The target is a helix-turn-helix domain-containing protein from Neisseriaceae.

Target sequence: MQLNDKVRALRKFHDFSQEEMAAKLGMSTYGYAKIERGIRRLDIPKLNEIAAIFEMDLVELLNFDVEKTMNLIHENKQSIIYHYQINKDSSQNTYIGASELEHEIEKLQLTIAHLNEKLTEKEQQIQQITAQKDREIALLQDLVHTLKQR

Starting nanobody, numbered sequentially rather than by an antibody scheme: EVQLLESGGGLVQAGDSLRLSCAASGRTGFIFRNGWFRQAPGKEREFVAAISIVSDTTYYADSVKGRFTISRDNAKNTVYLQMNSLKPEDTAIYYCAASRSIGGLRYRDLDGYDYWGQGTQVTVSS

Here is the predicted structure of the unmutated complex.
């Protein structure tokens, strides 16, 4: 995973807007957006500033595992849903407020969006491989046909 | 909001063991680090142990290393502190803490934690 993708994920996990990140870094929101898109190169001083916002040293930032963190967030959602269902069945709805469920829904929606992006990428890869293999098959068929024509 | 509730404190003799629990409730999906702190009478609150949920890294104060173990049950949103070979010097109110920060740099700093429990008393007699 590219460094710009890690920075974007860390921002989202900490619930910071791009505007908030830009303010913390003393730059324009547009300039910050270029960082997340991988357009603007980052020098070591800027990387250290970004790491400090997330209370990380540079090594922690570079080694950050976005997918493991997403999986941990997903696992926590199952526990919350289970407790809500049990309380509802007992007709004593004593816990798990609507706002906790709403935030779990938002996290699930982010996970679904990420998975859909990966699916699209895999589908495109399959289409590229299939097209290449079809071209190879067509070339081999033409060669066989040519060799059979004396 | 996140609420933290400690339990398991009590009066024990030197050499005994205790296990503290810290149950978390509320908006716990964004908690990525847990910690235990303690405050002895007349002293400042001090770091005891921390665990990073993302990296599975544990941290300990030198005074408790080898005797205390921090662990977490993610399914129950509960953090434990297993305290073995207790000494009278371990007598304190023990506080559970939680942080929304994924980063580990401020694991021993009081201001590195966003939520705190009310504390549970541990008393170790000689």
């Amino acid at each position: 995973m590219q460094l710009n993708d890690k920075v974007r994920a860390l921002r989202k996990f900490h619930d910071f807007s791009q505007e908030e990140m830009a303010a913390k870094l003393g730059m324009s929101t547009y300039g910050y957006a270029k960082i997340e898109r991988g357009i603007r190169r980052l020098d070591i001083p800027k990387l250290n500033e970004i790491a400090a916002i997330f209370e990380m040293d540079l090594v922690e930032l570079l080694n950050f595992d976005v997918e493991k963190t997403m999986n941990l967030i997903h696992e926590n959602k199952q526990s919350i849903i289970y407790h809500y269902q049990i309380n509802k069945d007992s007709s004593q709805n004593t816990y798990i407020g609507a706002s906790e469920l709403e935030h779990e829904i938002e996290k699930l929606q982010l996970t679904i969006a990420h998975l859909n992006e990966k699916l699209t990428e895999k589908e495109q890869q399959i289409q590229q491989i299939t097209a290449q293999k079809d071209r190879e098959i067509a070339l081999l068929q033409d060669l066989v046909h040519t060799l059979k024509q004396r | 909001e996140v609420q933290l509730l400690e339990s398991g404190g009590g009066l024990v003799q030197a050499g005994d063991s205790l296990r503290l629990s810290c149950a978390a409730s509320g908006r716990t999906g964004f908690i990525f680090r847990n910690g235990w702190f303690r405050q002895a009478p007349g002293k400042e609150r001090e770091f005891v142990a921390a665990i990073s949920i993302v990296s599975d890294t544990t941290y300990y104060a030198d005074s408790v290393k080898g005797r205390f173990t921090i662990s977490r049950d993610n399914a129950k949103n509960t953090v434990y502190l297993q305290m073995n070979s207790l000494k009278p010097e371990d007598t304190a109110i023990y506080y559970c803490a939680a942080s929304r920060s994924i980063g580990g740099l401020r694991y021993r700093d009081l201001d590195g934690y966003d939520y705190w429990g009310q504390g549970t008393q541990v008393t170790v007699s000689s």

All structures and effects described here come from computation, and none from experiment.

What happens if the nanobody's CDR3 takes I102V, L105D and R106Y together? The candidate is predicted to weaken binding. In the starting design, our first template, I102 nestles among the target's L10, F13, H14, M56 and F64, L105 lies against its E55 and M56, and R106 forms a salt bridge with E55. The candidate cannot be placed reliably, but removing a positive charge and adding a negative one near that glutamate is a plausible cause.

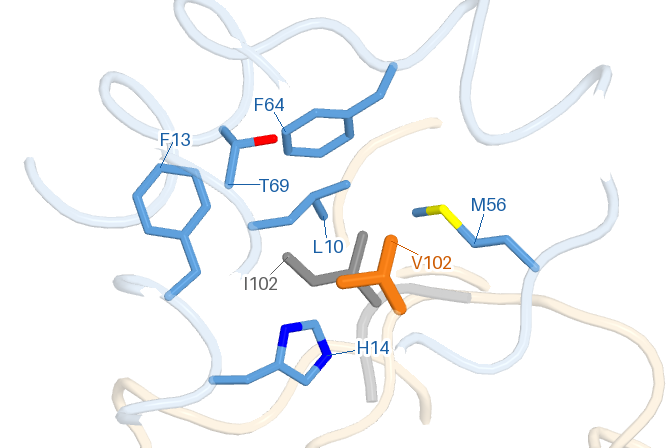
I102V overlaid on the template's pose near target L10, F13, H14, M56 and F64, with the old side chain gray, the new one orange and target residues blue. Dashes in these pictures mark polar contacts in a single prediction; the text follows the consensus of the predictions, so the two can differ.

How does D56W in CDR2 fare? It is predicted to impair binding. The aspartate pairs with the target's K68, and tryptophan cannot supply that charge. The model finds no dependable pose, which suggests that this template relies on the salt bridge.

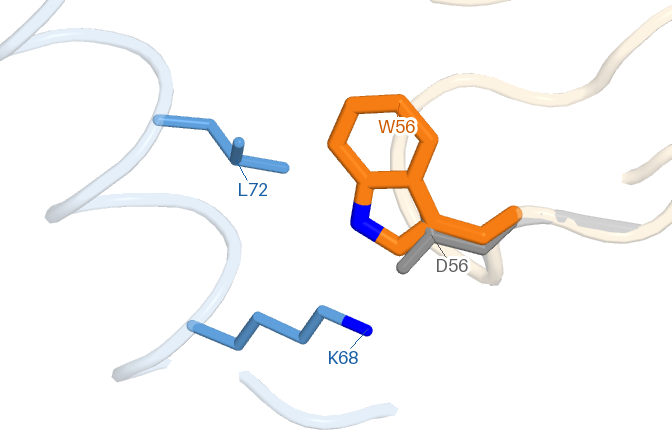
D56W overlaid on the template's pose beside target K68 and L72.

What about F32V, S55N and R106N, one in each CDR? Together they are predicted to be harmful. The binder's F32 rests on target T69 and I73, S55 only grazes K68, and R106 pairs with E55. Losing the ring or the charge could matter, but the new pose is too uncertain to tell which.

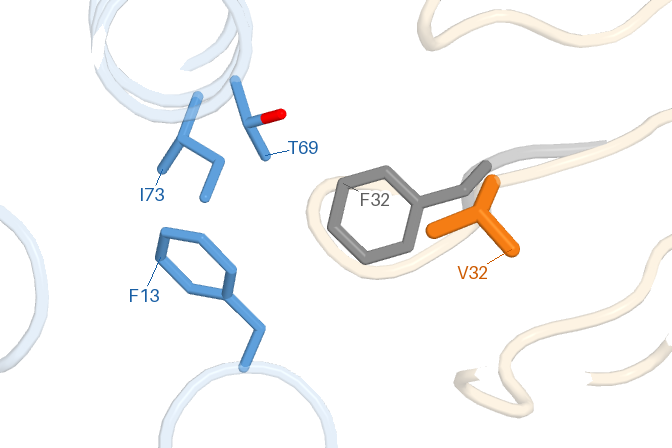
F32V overlaid on the template's pose near target F13, T69 and I73.

And G29Y, in CDR1? It is predicted to leave binding about the same, so the template stays. Glycine scarcely reaches the target, whereas tyrosine lies against its I73, K77 and I80. Meanwhile the binder's R27 stops packing on target H103, which may cancel the gain.

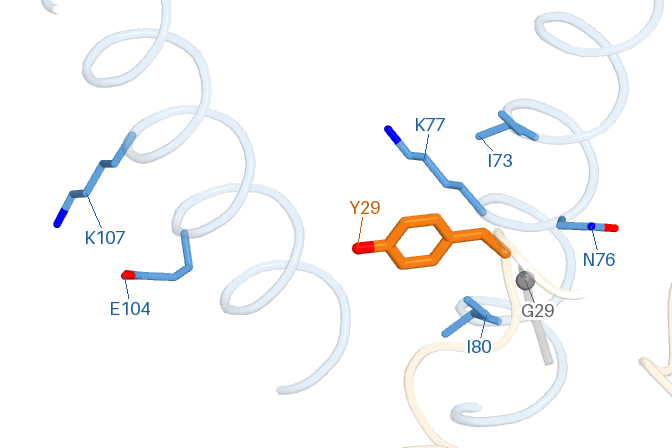
G29Y with target I73, K77 and I80.

What do G29S, S55A and R100Y do as a group? They are predicted to diminish binding. The original residues only brush the target, R100 doing so at its H14 and D15, and the candidate has no trustworthy pose. The contacts leave this result unexplained.

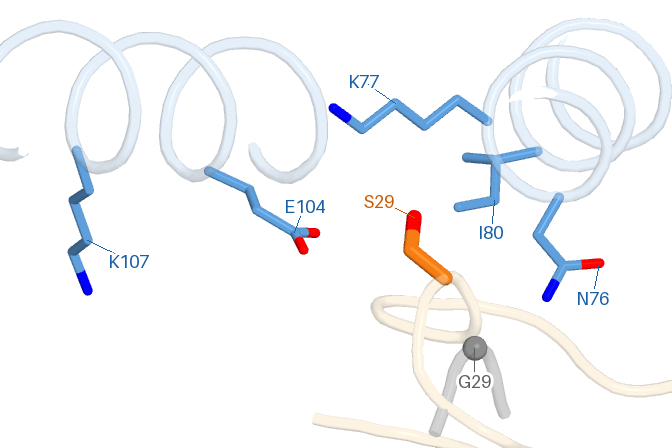
G29S near target N76, K77, I80, E104 and K107.

Suppose we pair S55L with S101Y? This candidate is predicted to improve binding and becomes the template. The binder's L55 packs against target E60, where serine made only a glancing contact with K68. Y101 trades serine's hydrogen bond to target E55 for packing against H14, F16, F54 and E55. An aromatic ring plausibly suits these aromatic neighbors, though the two mutations share the credit.

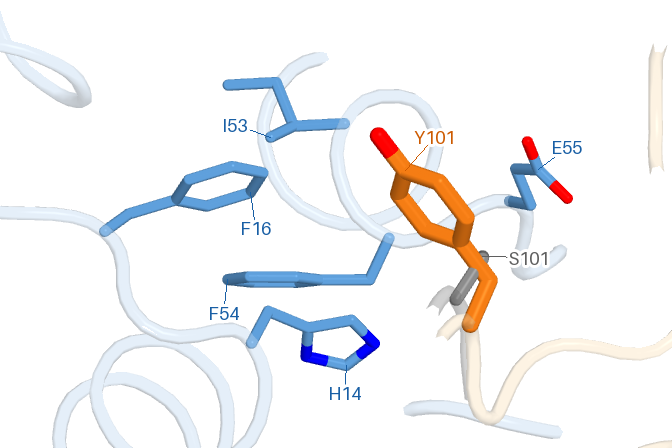
S101Y among target H14, F16, I53, F54 and E55.

What follows from R100W, Y101N and R106K? Binding is predicted to weaken. W100, like the arginine, hardly engages target H14. N101 hydrogen-bonds to H14 but loses target F16, and K106 touches E55 without the salt bridge. Evidently keeping a positive charge need not preserve an ion pair, although any of these mutations could contribute to the loss.

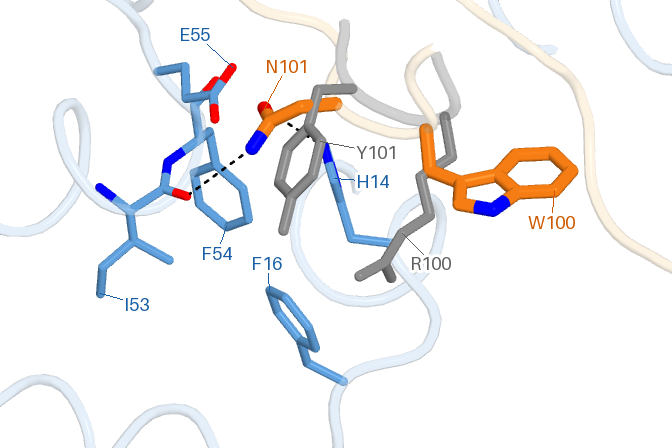
Y101N and R100W near target H14, F16, F54 and E55.

How about G29L on its own? It is predicted to boost binding, and we carry it forward. Leucine packs against the target's D15 and Y82, where glycine had no side chain to offer. The neighboring binder residue F30 moves from target H103 and K107 to L72 and N76, so the benefit may come partly from reseating CDR1 on a nonpolar surface.

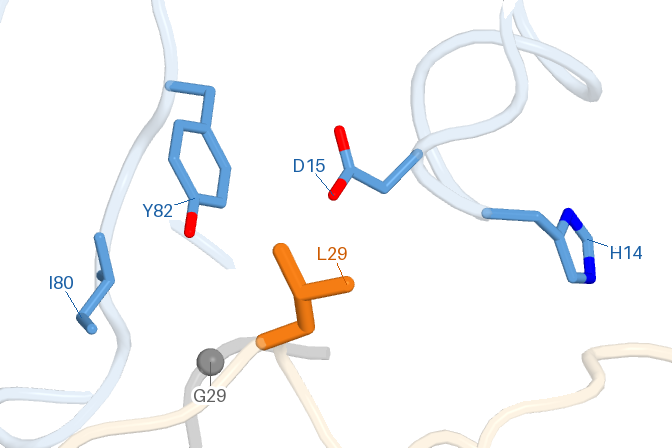
G29L near target D15 and Y82, with the old binder overlaid on the new pose.

What if D56W and I102V are now combined? The pair is predicted to be harmless but no real gain, and the template is unchanged. By now the binder's D56 has only a faint contact with target K68, so there is no salt bridge to lose, and tryptophan lies on K68 and L72. V102 keeps its backbone hydrogen bond to target H14 while exchanging F13 for L10 and M56. A mutation's effect seems to depend on the template that receives it.

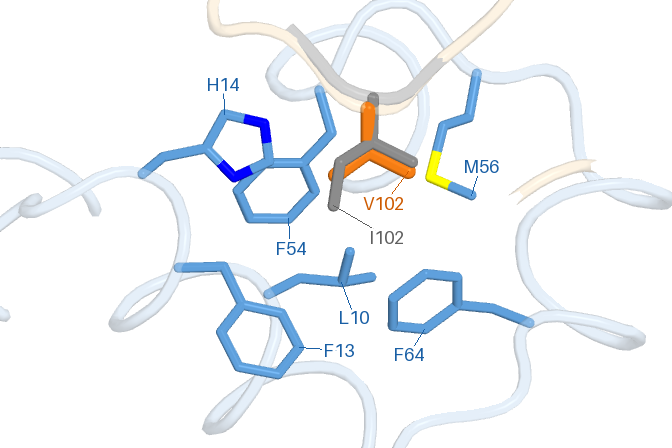
I102V among target L10, F13, H14, M56 and F64.

What does one extra carbon do, in V54I? The mutation is predicted to impair binding. Both side chains rest against the target's F64 and T69, so the contacts do not show why. Space may simply be tight there.

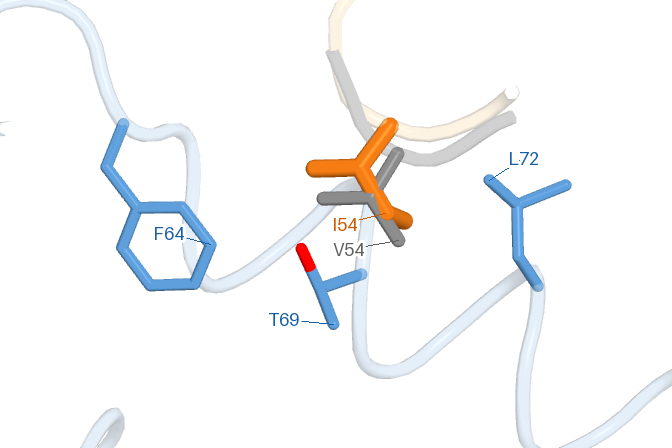
V54I beside target F64, T69 and L72.

Where does T28D in CDR1 take us? Binding is predicted to stay much as it is, and the mutation is not kept. Threonine just skims target I80, aspartate finds no lasting partner, and the binder's R27 slips off I80. Little appears to depend on this edge of the interface.

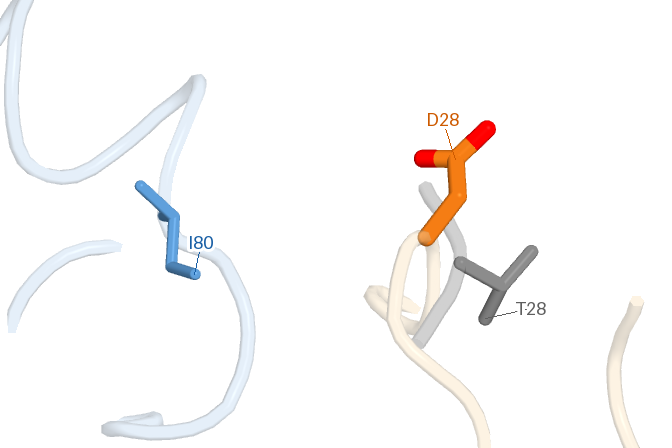
T28D near target I80.

What comes of R27H, V54A and D56W together? They are predicted to strengthen binding, giving us a new template. H27 gives up arginine's packing on target I80, and A54 only lightly meets F64, T69 and L72. W56 covers target K68 and L72, while the binder's F32 regains T69. Perhaps the smaller residue at 54 lets these rings settle, but no mutation is isolated here.

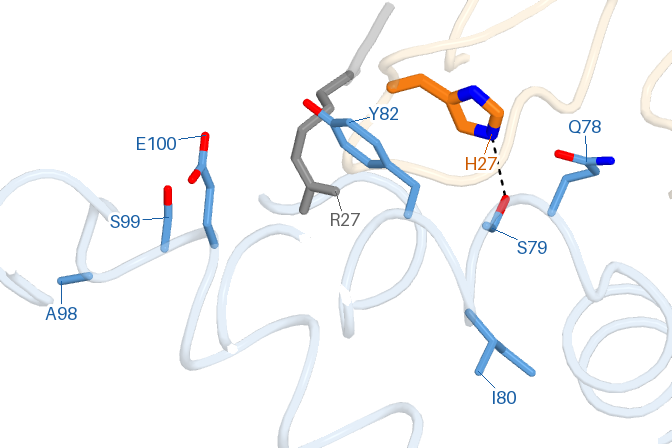
R27H near target Q78, S79, I80 and Y82.

How do F30Y, I53A and G103S play out? They are predicted to diminish binding sharply. Y30 keeps phenylalanine's partners, target L72, I73 and N76, but A53 no longer reaches L72. S103 replaces glycine's backbone hydrogen bond to target F54 with bonds to E55 and E60. The pose shifts and the binder's F32 loses its packing on F13, T69 and I73, a loss that the new polar contacts apparently cannot repay.

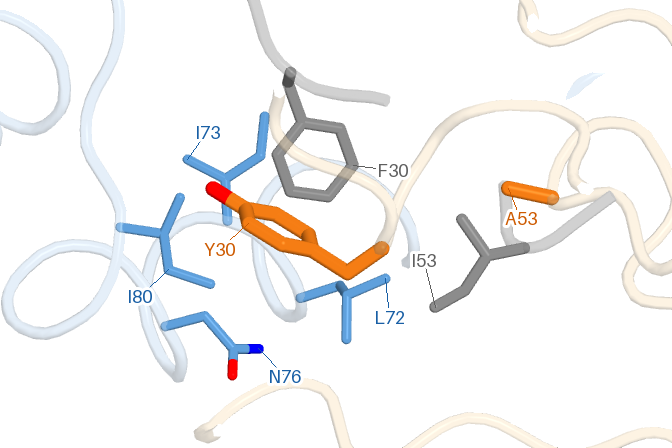
F30Y and I53A near target L72, I73 and N76, with the old binder overlaid on the new pose.

What is the effect of L105R in CDR3? It is predicted to be harmful. Like leucine, arginine packs on target E55, M56 and D57 and keeps the backbone hydrogen bond to E55, but it gains no salt bridge. Elsewhere, the binder's N77 loses its hydrogen bond to target N76. Burying an unpaired charge against methionine may be the cost.

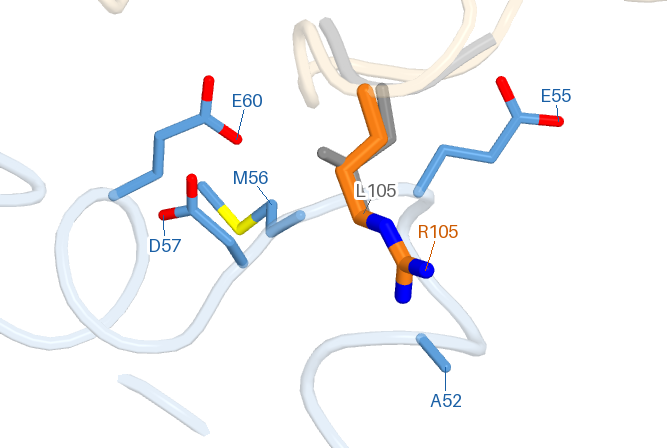
L105R beside target E55, M56 and D57.

And if CDR1 takes F32L alone? This is predicted to weaken binding greatly. Phenylalanine sits firmly on target F13, T69 and I73, while leucine loses F13 and merely grazes the others. The pose shifts, and the binder's F30 comes off target L72 and N76. The flat ring seems to anchor the loop in a way that a smaller, branched side chain cannot.

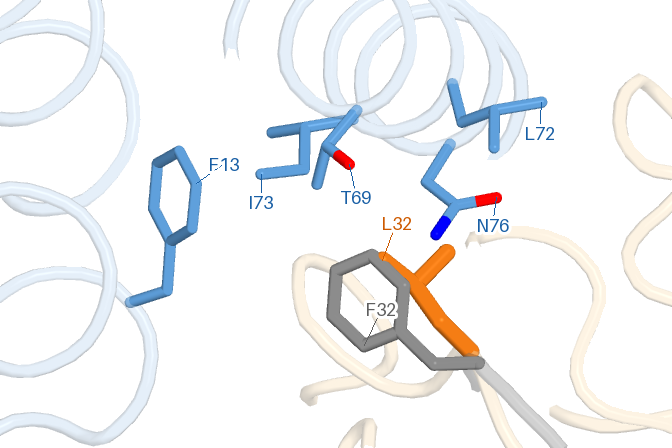
F32L near target F13, T69, L72 and I73.

The best design overall carries R27H, G29L, V54A, S55L, D56W and S101Y. It is predicted to bind far better than the start, with a confidently modelled interface.

Final sequence: EVQLLESGGGLVQAGDSLRLSCAASGHTLFIFRNGWFRQAPGKEREFVAAISIALWTTYYADSVKGRFTISRDNAKNTVYLQMNSLKPEDTAIYYCAASRYIGGLRYRDLDGYDYWGQGTQVTVSS

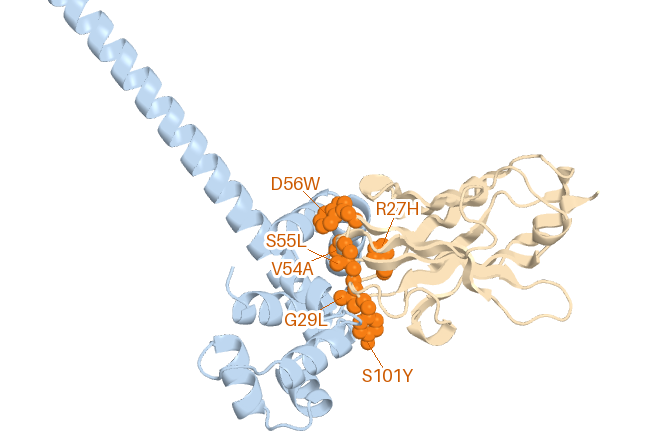
The final complex, with the target pale blue, the binder pale orange and the mutated side chains as orange spheres.

So what does this target want? The predictions favor nonpolar cover for its F13, T69, L72 and I73, supplied by the binder's F30, I53, W56 and, most clearly, the ring of F32. In CDR3 they favor an aromatic at 101 against target H14, F16 and F54, a branched nonpolar residue at 102, and leucine at 105. The backbone from 103 to 105 hydrogen-bonds to target F54 and E55, while the binder's R33 and R106 both form salt bridges with E55. Leucine suits position 29, and leucine at 55 with alanine at 54 belongs to the favored combination. The predictions argue against shrinking F32, enlarging position 54, charging position 105, or giving up the salt bridges to E55.